# Designing a minibinder against a YlxR domain protein

The surface covered by the binder spanned short strands, their neighbouring loops and a helix, and mixed nonpolar side chains with charged ones. It belonged to a YlxR domain-containing protein from Alphaproteobacteria. Every structure and binding outcome here was predicted by computer, not measured.

Target sequence: MTRGGRNDAKDEPERKCIVSGESQPKGGLIRFVLGPDDMVVPDLLGRLPGRGIYVAADRAALTKAAAKGLFARAARAPAKAPADLAAMVEALLVRRVLDLLSLARKAGDAVTGYEKVKDWLVKGTATVLIQASDGSERGKSKLRPPEKTGLFIGCLTAQEMGLAFGREHAIHGALAAGGLSDRVVEEAARLAGLRGGAGQQDGGETAGEDTKTA

Starting binder, 65 residues: MTKKEAIEYLEKQKEKAPEKFKPFAEMFLQLAKGGPEEAAQFIVNQFEFFLEQYKEFEKAKEENQ

The two are predicted to dock like this:
């Protein structure tokens, strides 16, 4: 009956963020474990052994957790986090998203280039629109997320997108339906949390103002 | 990278690792051996992040003396 493994992925367990004190689904949190010499280690796959300590996927939260010794308090033990923990987690999330996007491209589930992306949107093949965070607003306004899903990823720079598609730069991308595409959306949402909103120092709120989608 | 390549890389890294780091290198090696093929590159990337964090921690201790 019932709940097979697929429900676990959709009905994510909740965990408490050590910064806010509030529980939320694990998908919006970064898991950490303690490593050698009390080192705080980000665990982006969720598979490292040890008790998980969770922080919201948000730059301000990660910075506060590191600066205020909140890992040690949560662990009830010594814990040492690098001062630039948020930047390190961001770099790991960027790499994760790009790896997944590259795999999706190789599987035929991702395309880049304005005309190809527009074609996929018109035909209904696209389930996600991707646009570079540093692309011009005029160019970006010419395309809309797919009507059926509304899914949008705006947290990657043109250079980062280019790496995933084997180009120097890419402004527009799209994903078709698939398991790899679902993973891209999930991880991009975490990355957007670190890059988006008021916590981002760049030009304010780019990319869809906050981070409800990836 | 393939799963076989990731395992070979992590075995070499474990051999080279400082004594305190060897248990974590072994942990990543076992994750790679037991994990699916498509996770191999990410496991190596996570290992490299962990190694870099460890090196920065050691450097900070020396600067704090």
């Amino acid at each position: 009956m019932t709940r097979g493994g697929r429900n676990d992925a959709k009905d994510e367990p909740e965990r408490k963020c050590i910064v806010s004190g509030e529980s939320q689904p694990k998908g919006g949190l970064i898991r950490f474990v303690l490593g050698p010499d009390d080192m705080v280690v980000p665990d982006l796959l969720g598979r490292l052994p040890g008790r998980g300590i969770y922080v919201a996927a948000d730059r301000a939260a990660l910075t506060k957790a590191a600066a205020k010794g909140l890992f040690a308090r949560a662990a009830r033990a010594p814990a040492k986090a690098p001062a630039d923990l948020a930047a390190m987690v961001e770099a790991l999330l960027v790499r994760r998203v790009l790896d997944l996007l590259s795999l999706a491209r190789k599987a035929g589930d991702a395309v880049t280039g304005y005309e190809k992306v527009k074609d996929w949107l018109v035909k209904g093949t696209a389930t996600v629109l991707i646009q570079a965070s540093d692309g011009s607003e005029r160019g970006k306004s010419k395309l809309r997320p797919p009507e059926k899903t509304g899914l949008f990823i705006g947290c990657l720079t043109a250079q980062e997108m280019g790496l995933a598609f084997g180009r120097e730069h890419a402004i527009h991308g799209a994903l078709a339906a698939g398991g790899l595409s679902d993973r891209v959306v999930e991880e991009a949402a975490r990355l957007a949390g670190l890059r988006g909103g008021a916590g981002q120092q760049d030009g304010g709120e780019t990319a869809g103002e906050d981070t409800k989608t990836a | 990278m393939t799963k076989k390549e990731a395992i070979e890389y992590l075995e070499k890294q474990k051999e080279k690792a400082p004594e305190k780091f060897k248990p974590f290198a072994e942990m990543f090696l076992q994750l790679a051996k037991g994990g699916p093929e498509e996770a191999a590159q990410f496991i190596v990337n996570q290992f490299e992040f962990f190694l870099e964090q460890y090196k920065e921690f050691e450097k900070a201790k020396e600067e704090n003396q």

The starting binder could not be placed reliably on the target. Each round made substitutions in the template, meaning the best design so far, and was compared with it.

## 1. Round with F50Y

Against the target, the F50Y form was predicted to perform on a par with the template. The substitution added a hydroxyl to Phe50 in the binder's third helix. Neither form found a dependable position, and the template stayed.

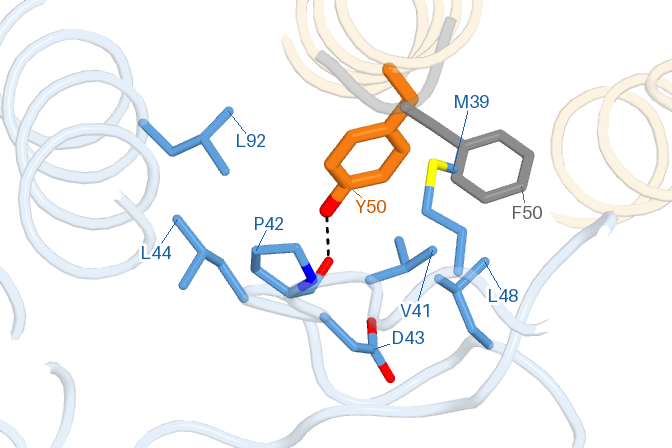
F50Y near target Val41, Pro42 and Leu92, with the old side chain gray, the new one orange and target residues blue. Each close-up shows one of several predicted models, with close polar atoms joined by dashes; only those that persist from model to model count as bonds in the text.

## 2. Round with L31E and F42Y

If L31E and F42Y were made together, binding would probably be about the same. The binder's second helix gained an acid and its third a hydroxyl, but its placement remained uncertain. The pair was not kept.

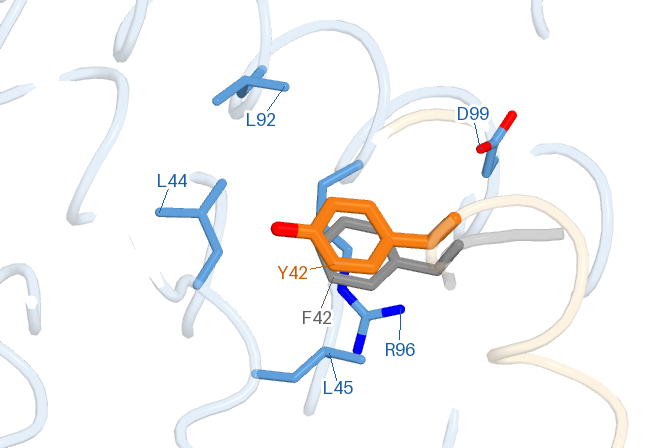
F42Y with target Leu44, Leu45, Leu92, Arg96 and Asp99.

## 3. Round with F42Y

Put simply, F42Y alone was expected to make the binder stick less tightly, and it was dropped. A hydroxyl is costly to bury without a hydrogen-bonding partner, but there were no trustworthy contacts against which to test that explanation.

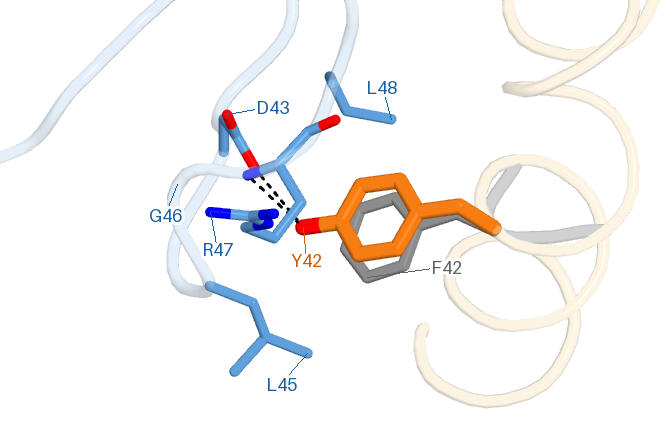
F42Y with target Asp43, Leu45, Arg47 and Leu48, the old binder overlaid on the new pose.

## 4. Round with K20L

The K20L form performed worse than the template in the prediction and was discarded. It replaced a positive charge in the binder's second helix with a nonpolar side chain. With neither form securely docked, the cause was unclear.

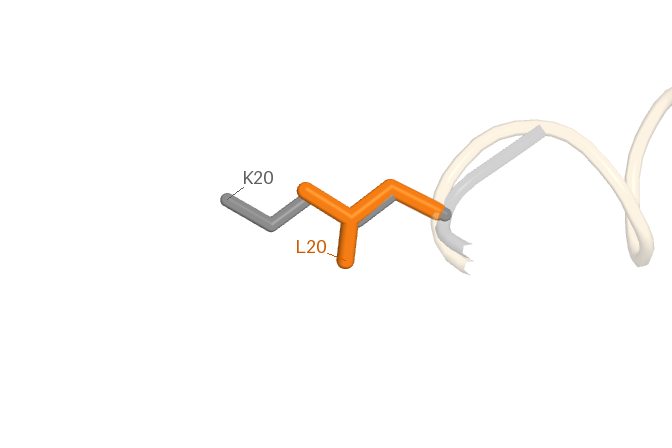
K20L, the old binder overlaid on the new pose, with no target residue near enough to draw.

## 5. Round with F50L and E56L

With F50L and E56L, binding would probably be left much as it was. The binder's third helix lost a ring and a negative charge to leucines, yet no definite binding arrangement emerged. The template was retained.

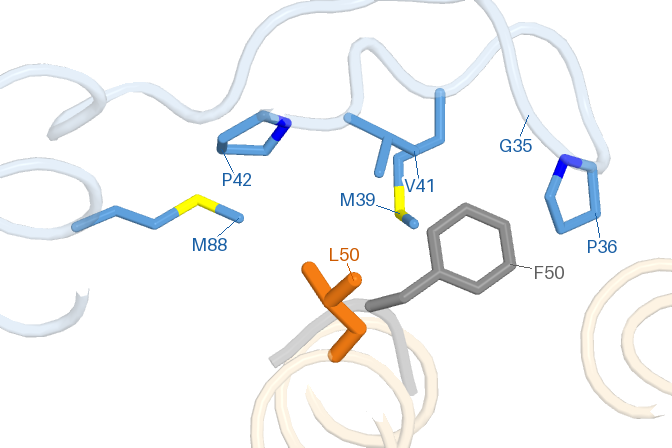
F50L with target Met39, Val41, Pro42 and Met88.

## 6. Round with M27K

In the model, M27K left the binder sticking about as tightly as before. Flexible, nonpolar Met27 in the binder's second helix became a charged lysine, with the docking still unresolved. The substitution was not carried forward.

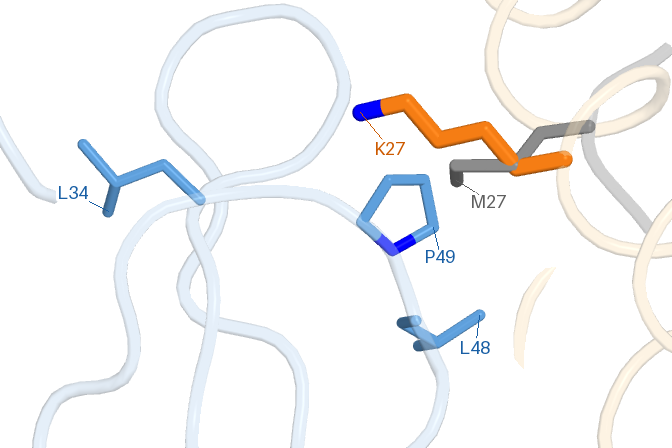
M27K with target Leu34, Leu48 and Pro49.

## 7. Round with A39L

The A39L form was computed to perform level with the template. Extra nonpolar bulk in the binder's third helix did not settle its position on the target, so Ala39 stayed.

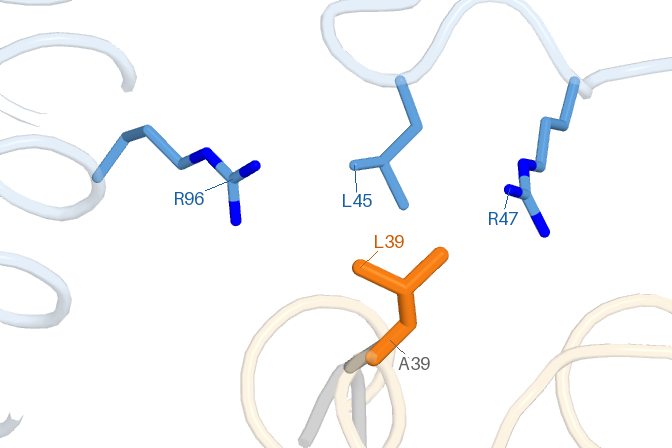
A39L with target Leu45, Arg47 and Arg96.

## 8. Round with L31E

If L31E were made alone, binding would probably be greatly improved. The binder now took up a well-defined position, with Glu31 in its second helix lying against target Leu45, Arg47 and Leu48.

Glutamate's carbon stem can rest on nonpolar neighbours, and its charge may have suited the nearby arginine. However, no salt bridge was identified, and the like-charged target Asp43 was close, so the contacts explained the gain only partly. The comparison with round 2 suggested that F42Y had cancelled the benefit there. The L31E design became the template.

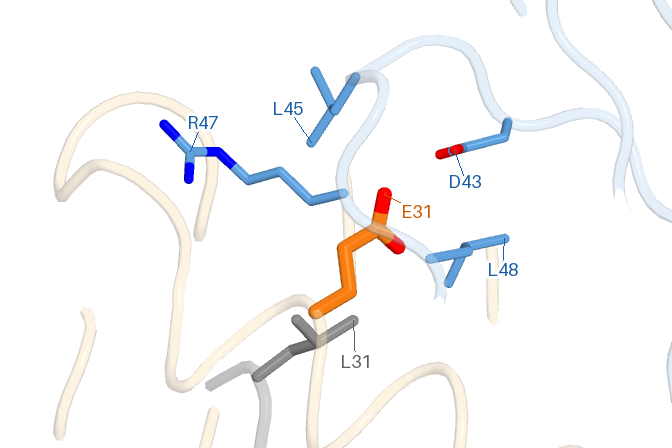
L31E with target Asp43, Leu45, Arg47 and Leu48.

## 9. Round with M27K

On this template, M27K was predicted to make the binder stick less tightly. Binder Met27 had rested on target Leu48, whereas Lys27 lay against target Pro49 instead. A charged tip probably suited the leucine poorly, a cost that may have been hidden in round 6, when there was no settled interface to disturb. Methionine stayed.

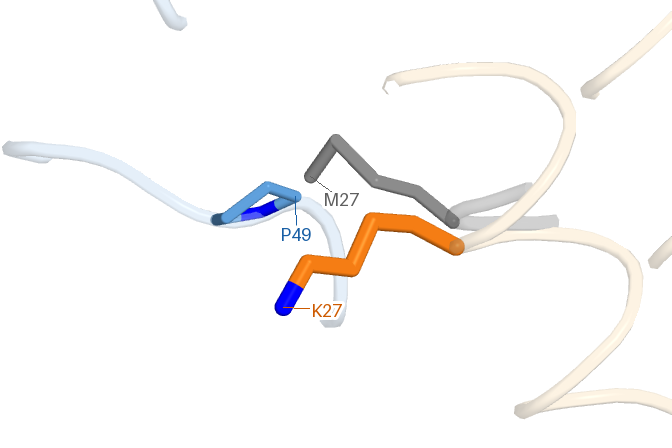
M27K with target Pro49, the old binder overlaid on the new pose.

## 10. Round with P36Q and Q46I

Against the target, the form with P36Q and Q46I was predicted to perform far worse than the template. Binder Pro36, in a loop, had brushed target Arg47, while binder Gln46, in the third helix, had lightly touched target Pro42, Leu44 and Leu92. After the substitutions, the binder could no longer be placed reliably.

Losing proline may have loosened the turn between helices, or branched isoleucine may have fitted badly. Their effects could not be separated, and both were dropped.

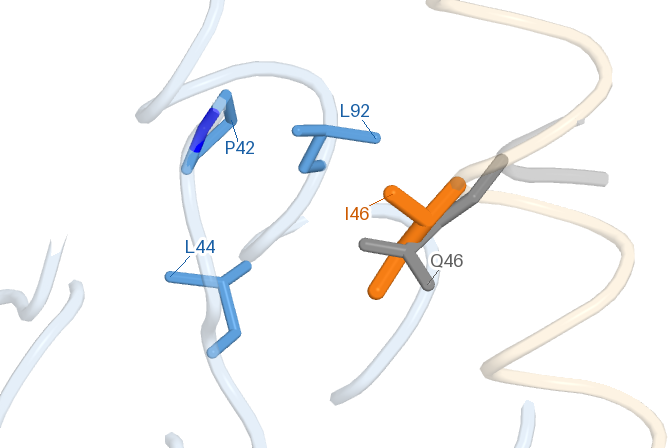
Q46I with target Pro42, Leu44 and Leu92.

## 11. Round with P23A

With P23A, binding would probably be improved. Neither Pro23 nor Ala23, in the binder's second helix, touched the target consistently, so direct contacts did not explain the gain. Alanine favours helices and restores the backbone hydrogen-bond donor that proline lacks, which may have steadied the helix carrying Met27 and Glu31. P23A joined L31E in the template.

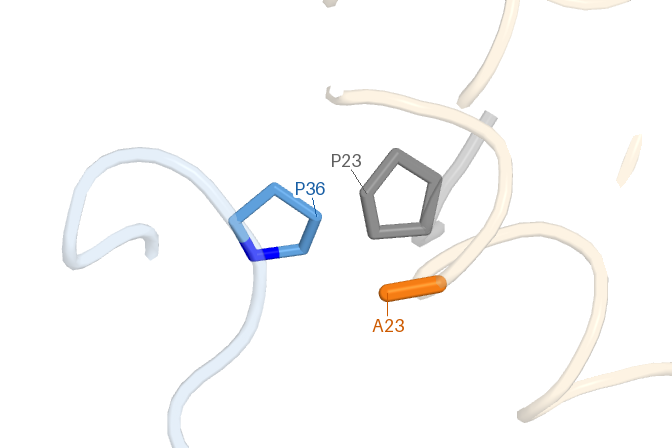
P23A with target Pro36.

## 12. Round with A39D

Put simply, A39D was expected to loosen the binder's hold. Binder Ala39 had only grazed target Leu45 and Arg96. Asp39 sat against Leu45 and formed salt bridges with target Arg47 and Arg96. Binder Asn45 also gained a hydrogen bond to target Arg95, and binder Phe57 reached target Met39.

However, binder Gly34 lost its backbone hydrogen bond to target Arg47, binder Glu38 its salt bridge with target Arg96, and binder Phe50 its contact with target Pro42. The new acid seemed to compete for arginines that already had partners. It was not kept.

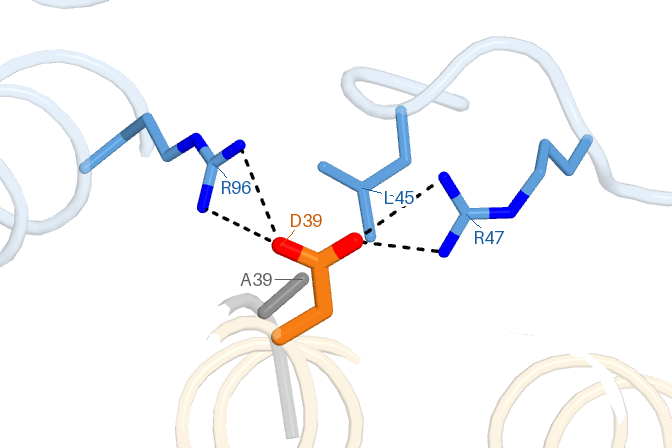
A39D with target Leu45, Arg47 and Arg96.

## 13. Round with M27K

The M27K form was now computed to perform far worse than the template. Binder Met27 had nestled against target Gly35, Leu48 and Pro49. Of these, Lys27 kept only Pro49, adding a hydrogen bond to its backbone.

Binder Phe24 gained contact with target Gly35, but the bond from binder Gly34 to target Arg47 disappeared, as did the contact of binder Phe50 with target Met88. The penalty for lysine apparently grew as methionine became better seated. Met27 was retained.

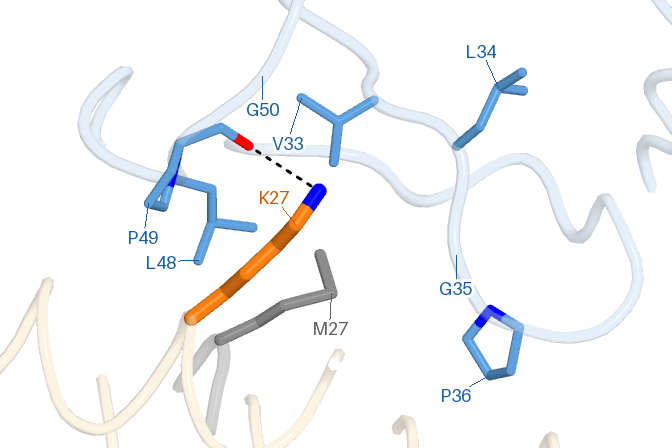
M27K with target Gly35, Pro36, Leu48 and Pro49.

## 14. Round with A39D and F49M

If A39D and F49M were combined, binding would probably be compromised. Binder Asp39 again lay on target Leu45, this time pairing with target Arg47, Arg96 and Arg183. In the binder's third helix, Met49 kept Phe49's contact with target Met88 and added target Leu92. Binder Phe42 and Gln46 also settled on Leu92, and binder Gln53 on target Pro82.

Yet binder Gly34 and Glu38 again lost their bonds to target Arg47 and Arg96. That repetition cast suspicion on the aspartate, although the effect of F49M alone remained unknown. Neither was adopted.

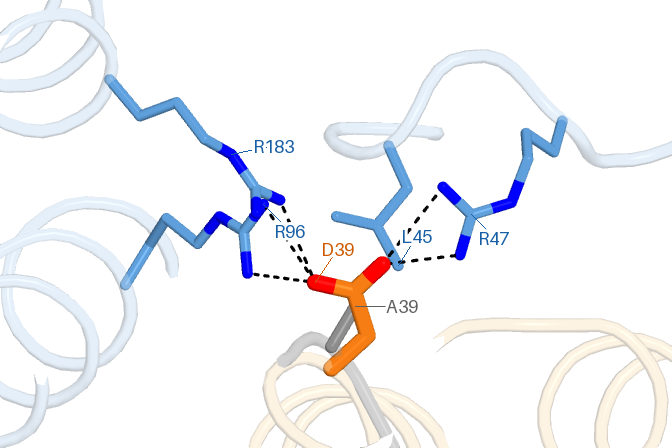
A39D with target Leu45, Arg47, Arg96 and Arg183.

## 15. Round with F50L and E58R

In the model, F50L with E58R made the binder stick far more tightly. Both lay in its third helix. Binder Glu58 had sat near the like-charged target Asp37, whereas Arg58 formed a salt bridge with it. Binder Leu50 gave up Phe50's contact with target Val41 but kept target Pro42, Met88 and Leu92.

Nearby, binder Tyr54 gained a hydrogen bond to target Asp37, binder Phe57 met target Met39, and binder Gln46 settled on target Leu92. Turning repulsion into attraction plausibly helped, and the smaller leucine may have let the helix seat more closely. Neither substitution was tested alone, so the credit belonged to the pair, and both were kept.

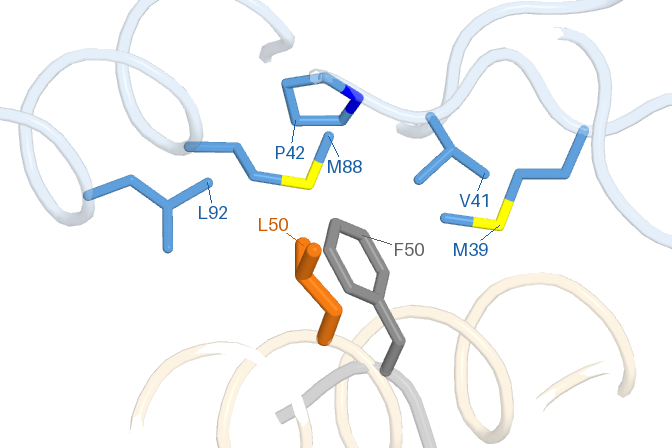
F50L with target Met39, Val41, Pro42, Met88 and Leu92.

## The best design

The best design carried P23A, L31E, F50L and E58R. It had a well-defined modelled interface and was predicted to bind far better than the starting binder.

Final sequence: MTKKEAIEYLEKQKEKAPEKFKAFAEMFLQEAKGGPEEAAQFIVNQFEFLLEQYKEFRKAKEENQ

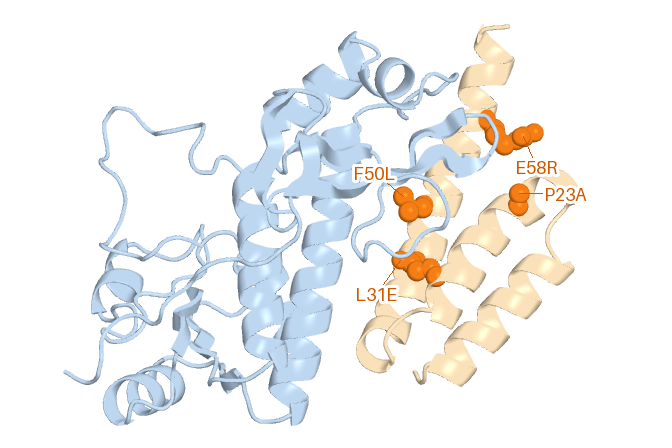
The whole final complex, with the target pale blue, the binder pale orange and the substituted side chains as orange spheres.

## What this target wants from a binder

The predictions favoured a largely nonpolar centre. Binder Phe42 lay over target Leu44, Leu45 and the arginines Arg95 and Arg96, while binder Phe49 and Leu50 covered target Met88 and Leu92. Binder Met27 and Phe28 covered target Leu48, and the aromatic binder residues Phe24, Tyr54 and Phe57 lay along the target's Pro36 to Met39 stretch. Helix-friendly alanine was preferred at binder position 23.

Around that centre, the favoured design placed charges selectively: binder Glu31 beside target Arg47, binder Glu38 paired with target Arg96 and Arg183, and binder Arg58 facing target Asp37. It also preserved binder Gly34's backbone bond to target Arg47.

The predictions disfavoured lysine at binder position 27, aspartate at 39, and P36Q combined with Q46I, as well as F42Y and K20L in the starting binder. Extra salt bridges did not pay when they displaced bonds already in place.